Designing a minibinder against a DUF3617 family protein

The target is a DUF3617 family protein from Oryzomicrobium, possibly a single domain of it. Its site combines largely hydrophobic strands with loops that carry several charged side chains. The binder has 76 residues, with two helices joined by a loop.

Target sequence: MPRPTFHRLALPALALLLPFASAQAADPVVQPGLWEFRMEISAPGGMTAIPAQTLKRCLTAKDIAENRHIAPNDPKNPCTVSNVKNSGGKFSYDLACKTGGQSMTGSATGTVAAESFDLQSKMRFSPSIEGLGEVQQRMTGKRIGTC

Starting binder: MIEEVKEALKDLRKIRRESAIASYAIFYTIGFFKDKYDEKGAEEVYKIIDEITKFLSKAEKILEKELKELEEEEEE

In silico complex, binder last:
Amino acid sequence: MPRPTFHRLALPALALLLPFASAQAADPVVQPGLWEFRMEISAPGGMTAIPAQTLKRCLTAKDIAENRHIAPNDPKNPCTVSNVKNSGGKFSYDLACKTGGQSMTGSATGTVAAESFDLQSKMRFSPSIEGLGEVQQRMTGKRIGTC
Amino acid sequence: MIEEVKEALKDLRKIRRESAIASYAIFYTIGFFKDKYDEKGAEEVYKIIDEITKFLSKAEKILEKELKELEEEEEE
């Protein structure tokens, strides 16, 4: 017990008691606010990429806690998010969606931070559609203000 | 005749693939930005896309059957 065996680390002059070696406040998460999203979609076997779409939306703390910034949330066309991992903002998850009688499964990876995210996903139709490969999607977000 | 049906089938399959990608893009966009879209209008678009998908699949099956029948006649 050679070094300060106490919470001498708790002494007031001891900002050093804060383990600043502690990682950046656990894992970074996006903050609530006004966000600008950009989405691009393409697939091998498709004739053209869908033009990038940009939209602004307020994200609440509830939206973020419910993963609504990383997957569609529509009860009639549900998506299930599973196997979520966040290690220092390196983010990944599995996604299973059903829309219009179609089923799609896949995964996403990328980065998240307090004021930005960049997620890339690969999705397959189930059953497969002849000549169509994986649907590739990139969604980026940037926090641009308050609501 | 056979080559014309083959080309029509090829074109129909391209349209079907593009329809699937478009449907996915619309679904994903509306699901993420539902506060910006009229929910009733979005549901009508989904319904229309689903109907188009069903008609394209049915047309593909009809052309596949016609092509197989034509090819079997040629082999005789």

Every structure and binding effect described here is computed, not measured. Each trial alters binder residues in the baseline, the best design so far.

What does A25F do in the first helix? Predicted affinity is about the same. Alanine touches target I50, and phenylalanine also reaches target M39, I41 and Q53. The site has room for the ring, but the added contact brings no clear benefit, and the change is not kept.

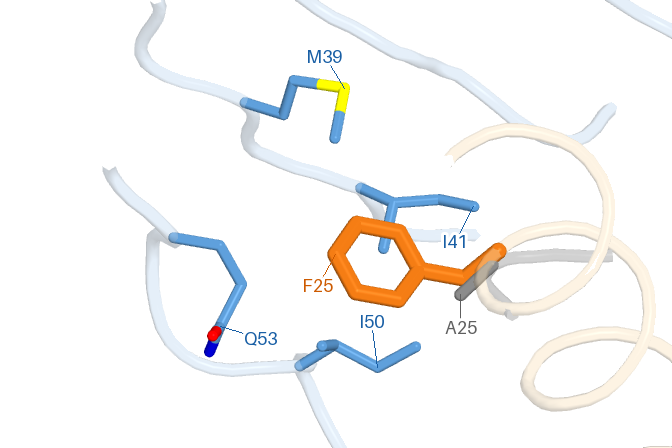
A25F beside target M39, I41, I50 and Q53, with the old side chain gray, the new one orange and target residues blue. Only one of the repeated predictions is pictured each time, with dashes for its possible hydrogen bonds; the discussion ignores those that don't recur across predictions.

How does I21Y/G31I, in the same helix, fare? The calculation disfavors it and cannot place the binder reliably. In the baseline, I21 rests against target A43 and L132, while G31 grazes target P72 and N73. Either larger side chain could crowd the interface, though this remains a guess without a dependable structure.

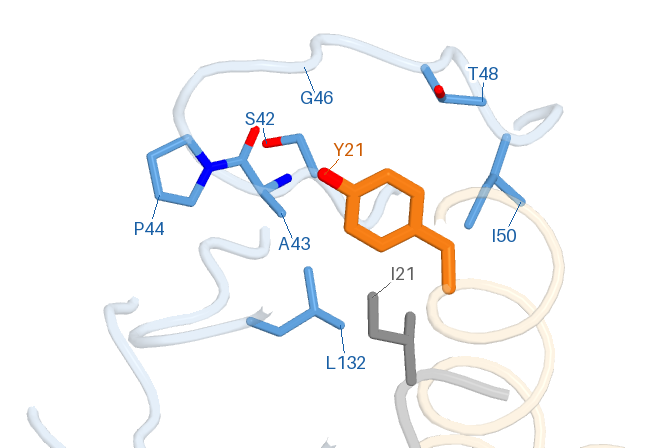
I21Y near target A43, I50 and L132.

What follows from Y37D in the binder's loop? Predicted affinity holds roughly level. Tyrosine only brushes target L55 and aspartate finds no lasting partner, suggesting that this position contributes little. The starting design remains the baseline.

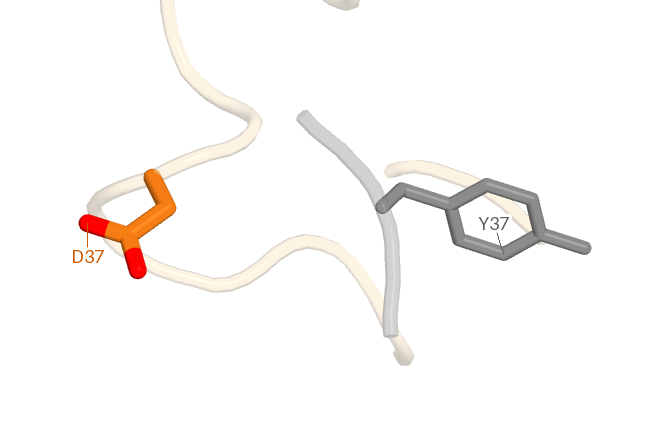
Y37D, with the old binder laid onto the new pose and no target residue close enough to draw.

What happens with A20E/E43N, one change in each helix? Predicted affinity falls, and the binding arrangement becomes uncertain. Binder A20 lies against target F125, a hydrophobic neighbor that should suit a charge poorly. Binder E43 forms a salt bridge with target K76, which neutral asparagine cannot make. Either change could be responsible, and neither is kept.

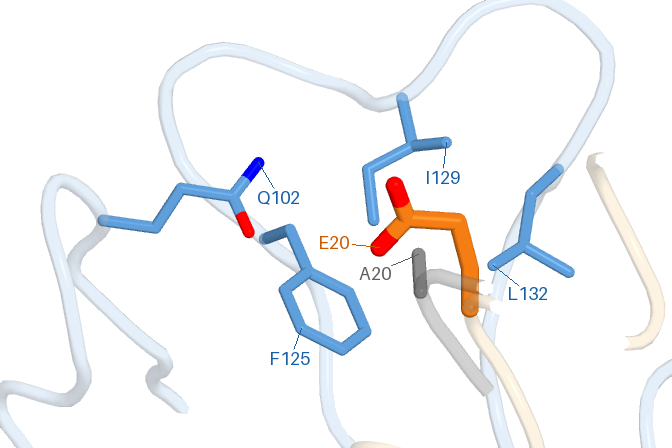
A20E near target Q102, F125, I129 and L132.

How does F32M, at the end of the first helix, compare? It is expected to be a stronger binder. Phenylalanine contacts target H69, I70, A71 and M139. Methionine trades I70 for target F37 and P72, and the backbone hydrogen bond to target R57 persists. A flexible hydrophobic chain probably fits this junction of strand and loop better than a rigid ring. F32M joins the baseline.

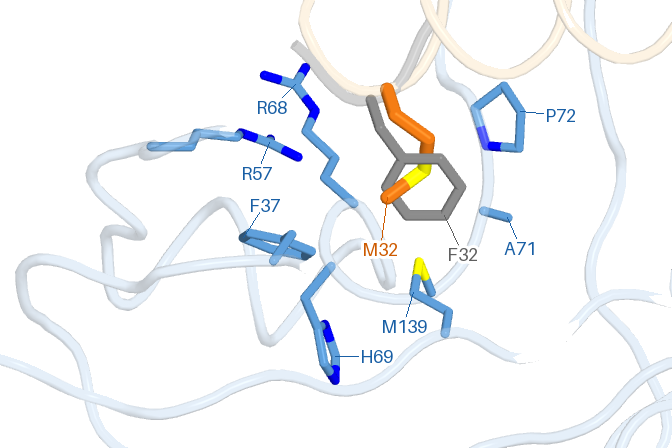
F32M among target F37, R57, H69, A71, P72 and M139.

What is the effect of Y28W/G41V? Predicted affinity hardly moves. In the first helix, Y28 touches target M39, P72 and Q137 and hydrogen bonds to the backbone of target I70. Tryptophan gives up that bond but spreads onto target I70, A71, L95 and M139, so loss and gain may cancel. Binder position 41, in the second helix, has no lasting contact either way. The baseline stands.

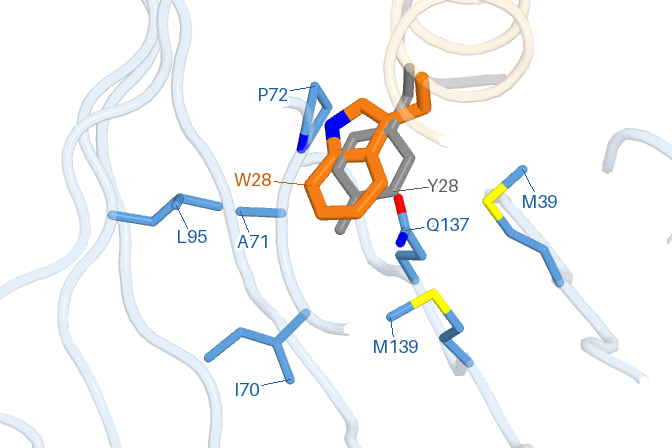
Y28W among target M39, I70, A71, P72, L95, Q137 and M139.

What does R13Y/F33L bring? Predicted affinity is lower. In the first helix, tyrosine still touches target E130 but lacks arginine's complementary charge. In the loop, F33 covers target F37, M39, L55 and R57, whereas leucine reaches only L55. That shrunken contact is a plausible cause, although the changes are not separated, and both are dropped.

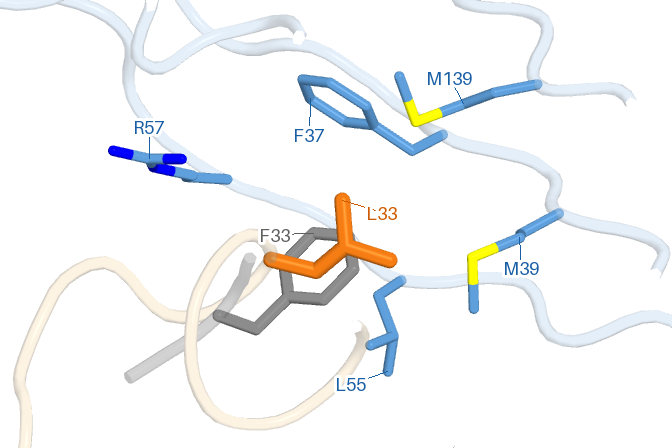
F33L near target F37, M39, L55, R57 and M139.

Where does Y28T/F33M lead? This design is expected to be a weaker binder. Threonine keeps only target P72 among tyrosine's partners, and methionine at 33 just skims target L55. Removing both rings probably leaves the hydrophobic strands poorly covered, though each change's share is unknown. The baseline keeps both rings.

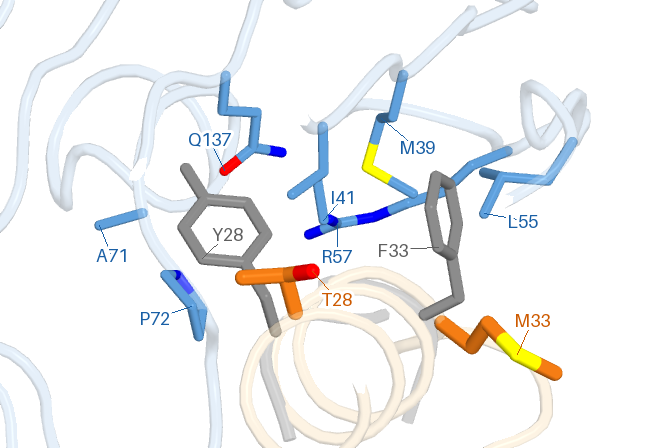
Y28T/F33M near target M39, L55, R57, P72 and Q137.

What comes of D35E in the loop? Predicted affinity is essentially unchanged. Aspartate has no lasting contact here, while the longer glutamate forms a salt bridge with target R57. An exposed charge pair may gain little over contact with water, and the change is set aside.

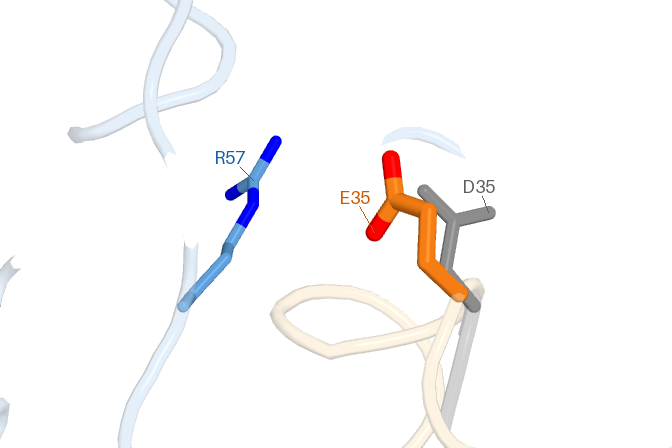
D35E beside target R57.

How does E18R/S23V, in the first helix, turn out? The calculation shows no clear preference. E18 touches target M47 and hydrogen bonds to its backbone, and arginine does neither. Position 23 has no persistent partner as serine or valine. The M47 contact therefore seems dispensable, and the baseline stays as it is.

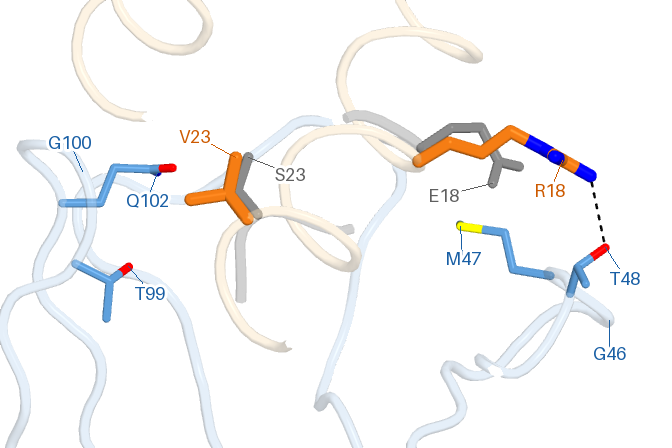
E18R/S23V near target G46, M47, T48, T99, G100 and Q102.

What results from Y24F/S57I? Predicted affinity rises sharply. In the first helix, Y24 lies against target I41, M104, M123 and V135 and hydrogen bonds to target Q137. Phenylalanine loses that bond and the V135 contact, but now packs against target L95, C97 and Q137. Shedding the hydroxyl may let the ring settle into this mostly nonpolar pocket.

In the second helix, S57 has no regular partner, while I57 lightly touches target G100, G101 and Q102. New hydrogen bonds also link binder R16 to target Q102 and the backbone of binder F27 to target N77. Neither change can be credited alone, and both enter the baseline.

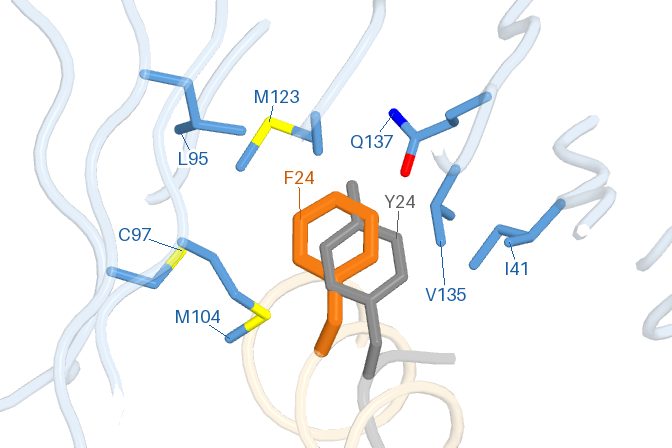
Y24F among target I41, L95, C97, M104, M123, V135 and Q137.

What does Y28W do by itself on this baseline? Predicted affinity decreases. Y28 now hydrogen bonds to target Y93 as well as the I70 backbone. Tryptophan loses both bonds and the contacts with target M39 and M139, while binder F24 slips away from target L95 and C97. The bulky ring, tolerated earlier alongside G41V, may disturb the packing around F24. Tyrosine stays.

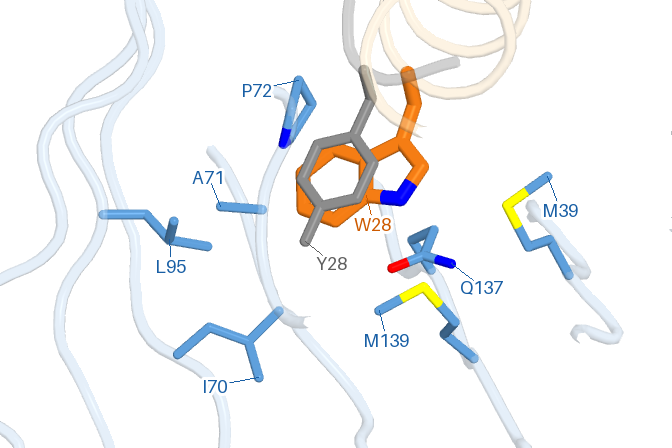
Y28W near target M39, I70, P72, L95, Q137 and M139.

What is the outcome of R17Y/K34H? Predicted affinity falls steeply. In the first helix, R17 lies along target M47, G131 and L132. Tyrosine keeps M47 and a hydrogen bond to the target E130 backbone, but exchanges G131 and L132 for target I129. In the loop, histidine still touches target D74 but loses lysine's salt bridge. Removing positive charge beside two acidic target loops may explain the drop, though either change could dominate. Both are discarded.

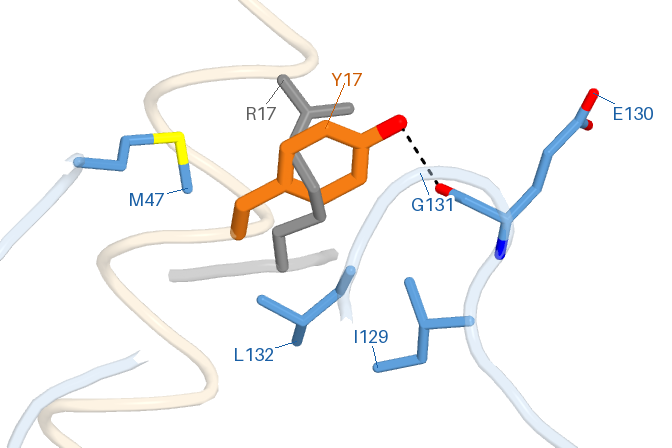
R17Y near target M47, I129, E130, G131 and L132.

How does D35E behave in the current setting? Predicted affinity again stays about level. This time aspartate holds the salt bridge with target R57, and glutamate merely brushes target R57 and C58. Neither gaining nor losing this bridge seems to matter much, so D35 remains.

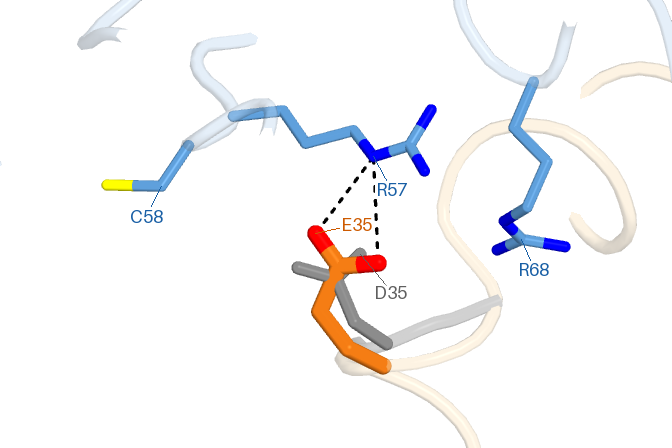
D35E near target R57, C58 and R68.

What happens with Y28F/I62E? The calculation favors it. Phenylalanine loses tyrosine's hydrogen bonds and the contact with target M39, but keeps target P72, L95, Q137 and M139 and adds target A71. Ring fit may matter more here than hydrogen bonding. Position 62, in the second helix, makes no lasting contact as either residue, and a salt bridge appears between binder E39 and target K76. The contacts do not settle which change helps, and both are carried forward.

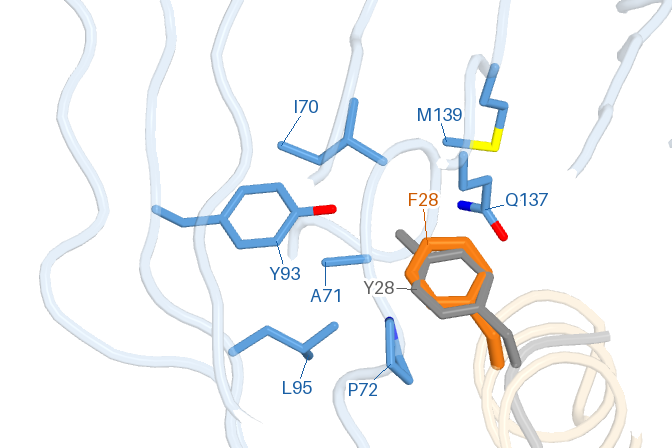
Y28F among target I70, A71, P72, Y93, L95, Q137 and M139.

What does R13Q do in the first helix? Predicted affinity is lower. Glutamine still touches target E130 but cannot form the salt bridge that arginine makes in this baseline. Positive charge thus appears useful here, consistent with the earlier pair containing R13Y. Arginine is retained.

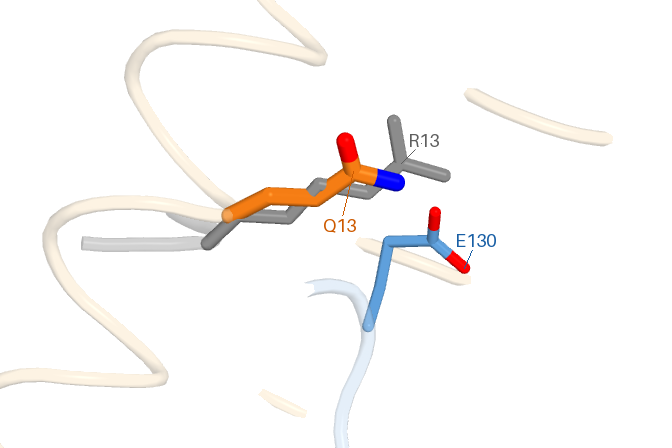
R13Q beside target E130.

The best design overall carries Y24F/Y28F/F32M/S57I/I62E. It has a confidently modelled interface and is expected to be a much stronger binder than the starting design.

Final binder: MIEEVKEALKDLRKIRRESAIASFAIFFTIGMFKDKYDEKGAEEVYKIIDEITKFLIKAEKELEKELKELEEEEEE

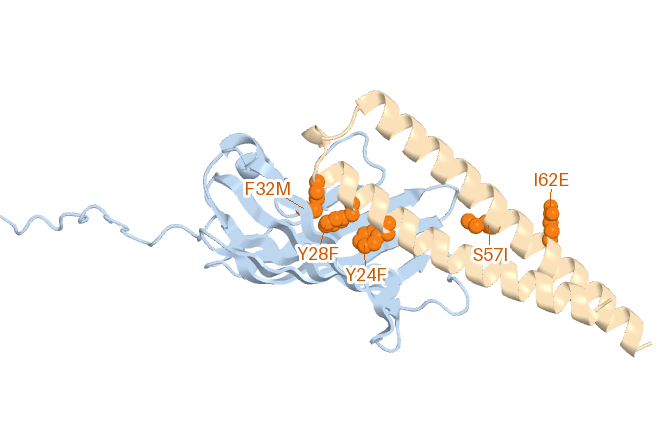
The whole final complex, with the target pale blue, the binder pale orange and side chains that differ from the start as orange spheres.

The predictions favor a hydrophobic core built on the binder's first helix and loop. Binder F24 sits against target I41, L95, C97 and M123, and binder F28 against target P72, L95 and M139, though each phenylalanine arrived with a second change. Flexible methionine is preferred to phenylalanine at binder position 32. Binder F33 covers target F37, M39 and L55, and binder F27 lies on target P78, C79 and M104, although no trial varies F27.

Around that core, the predictions favor complementary charges, most clearly binder R13 at target E130. Evidence from paired changes also supports keeping binder R17 by the same loop, K34 at target D74 and E43 at target K76, along with small A20, aliphatic I21 and G31.

The calculations argue against neutral glutamine at binder position 13 and against tryptophan at 28 once Y24F/S57I is present. Less conclusively, they disfavor threonine at 28, nonaromatic residues at 33, charge at 20 and added bulk at 21 or 31. A ring at 25 or a salt bridge from 35 adds contact without a clear gain in predicted affinity.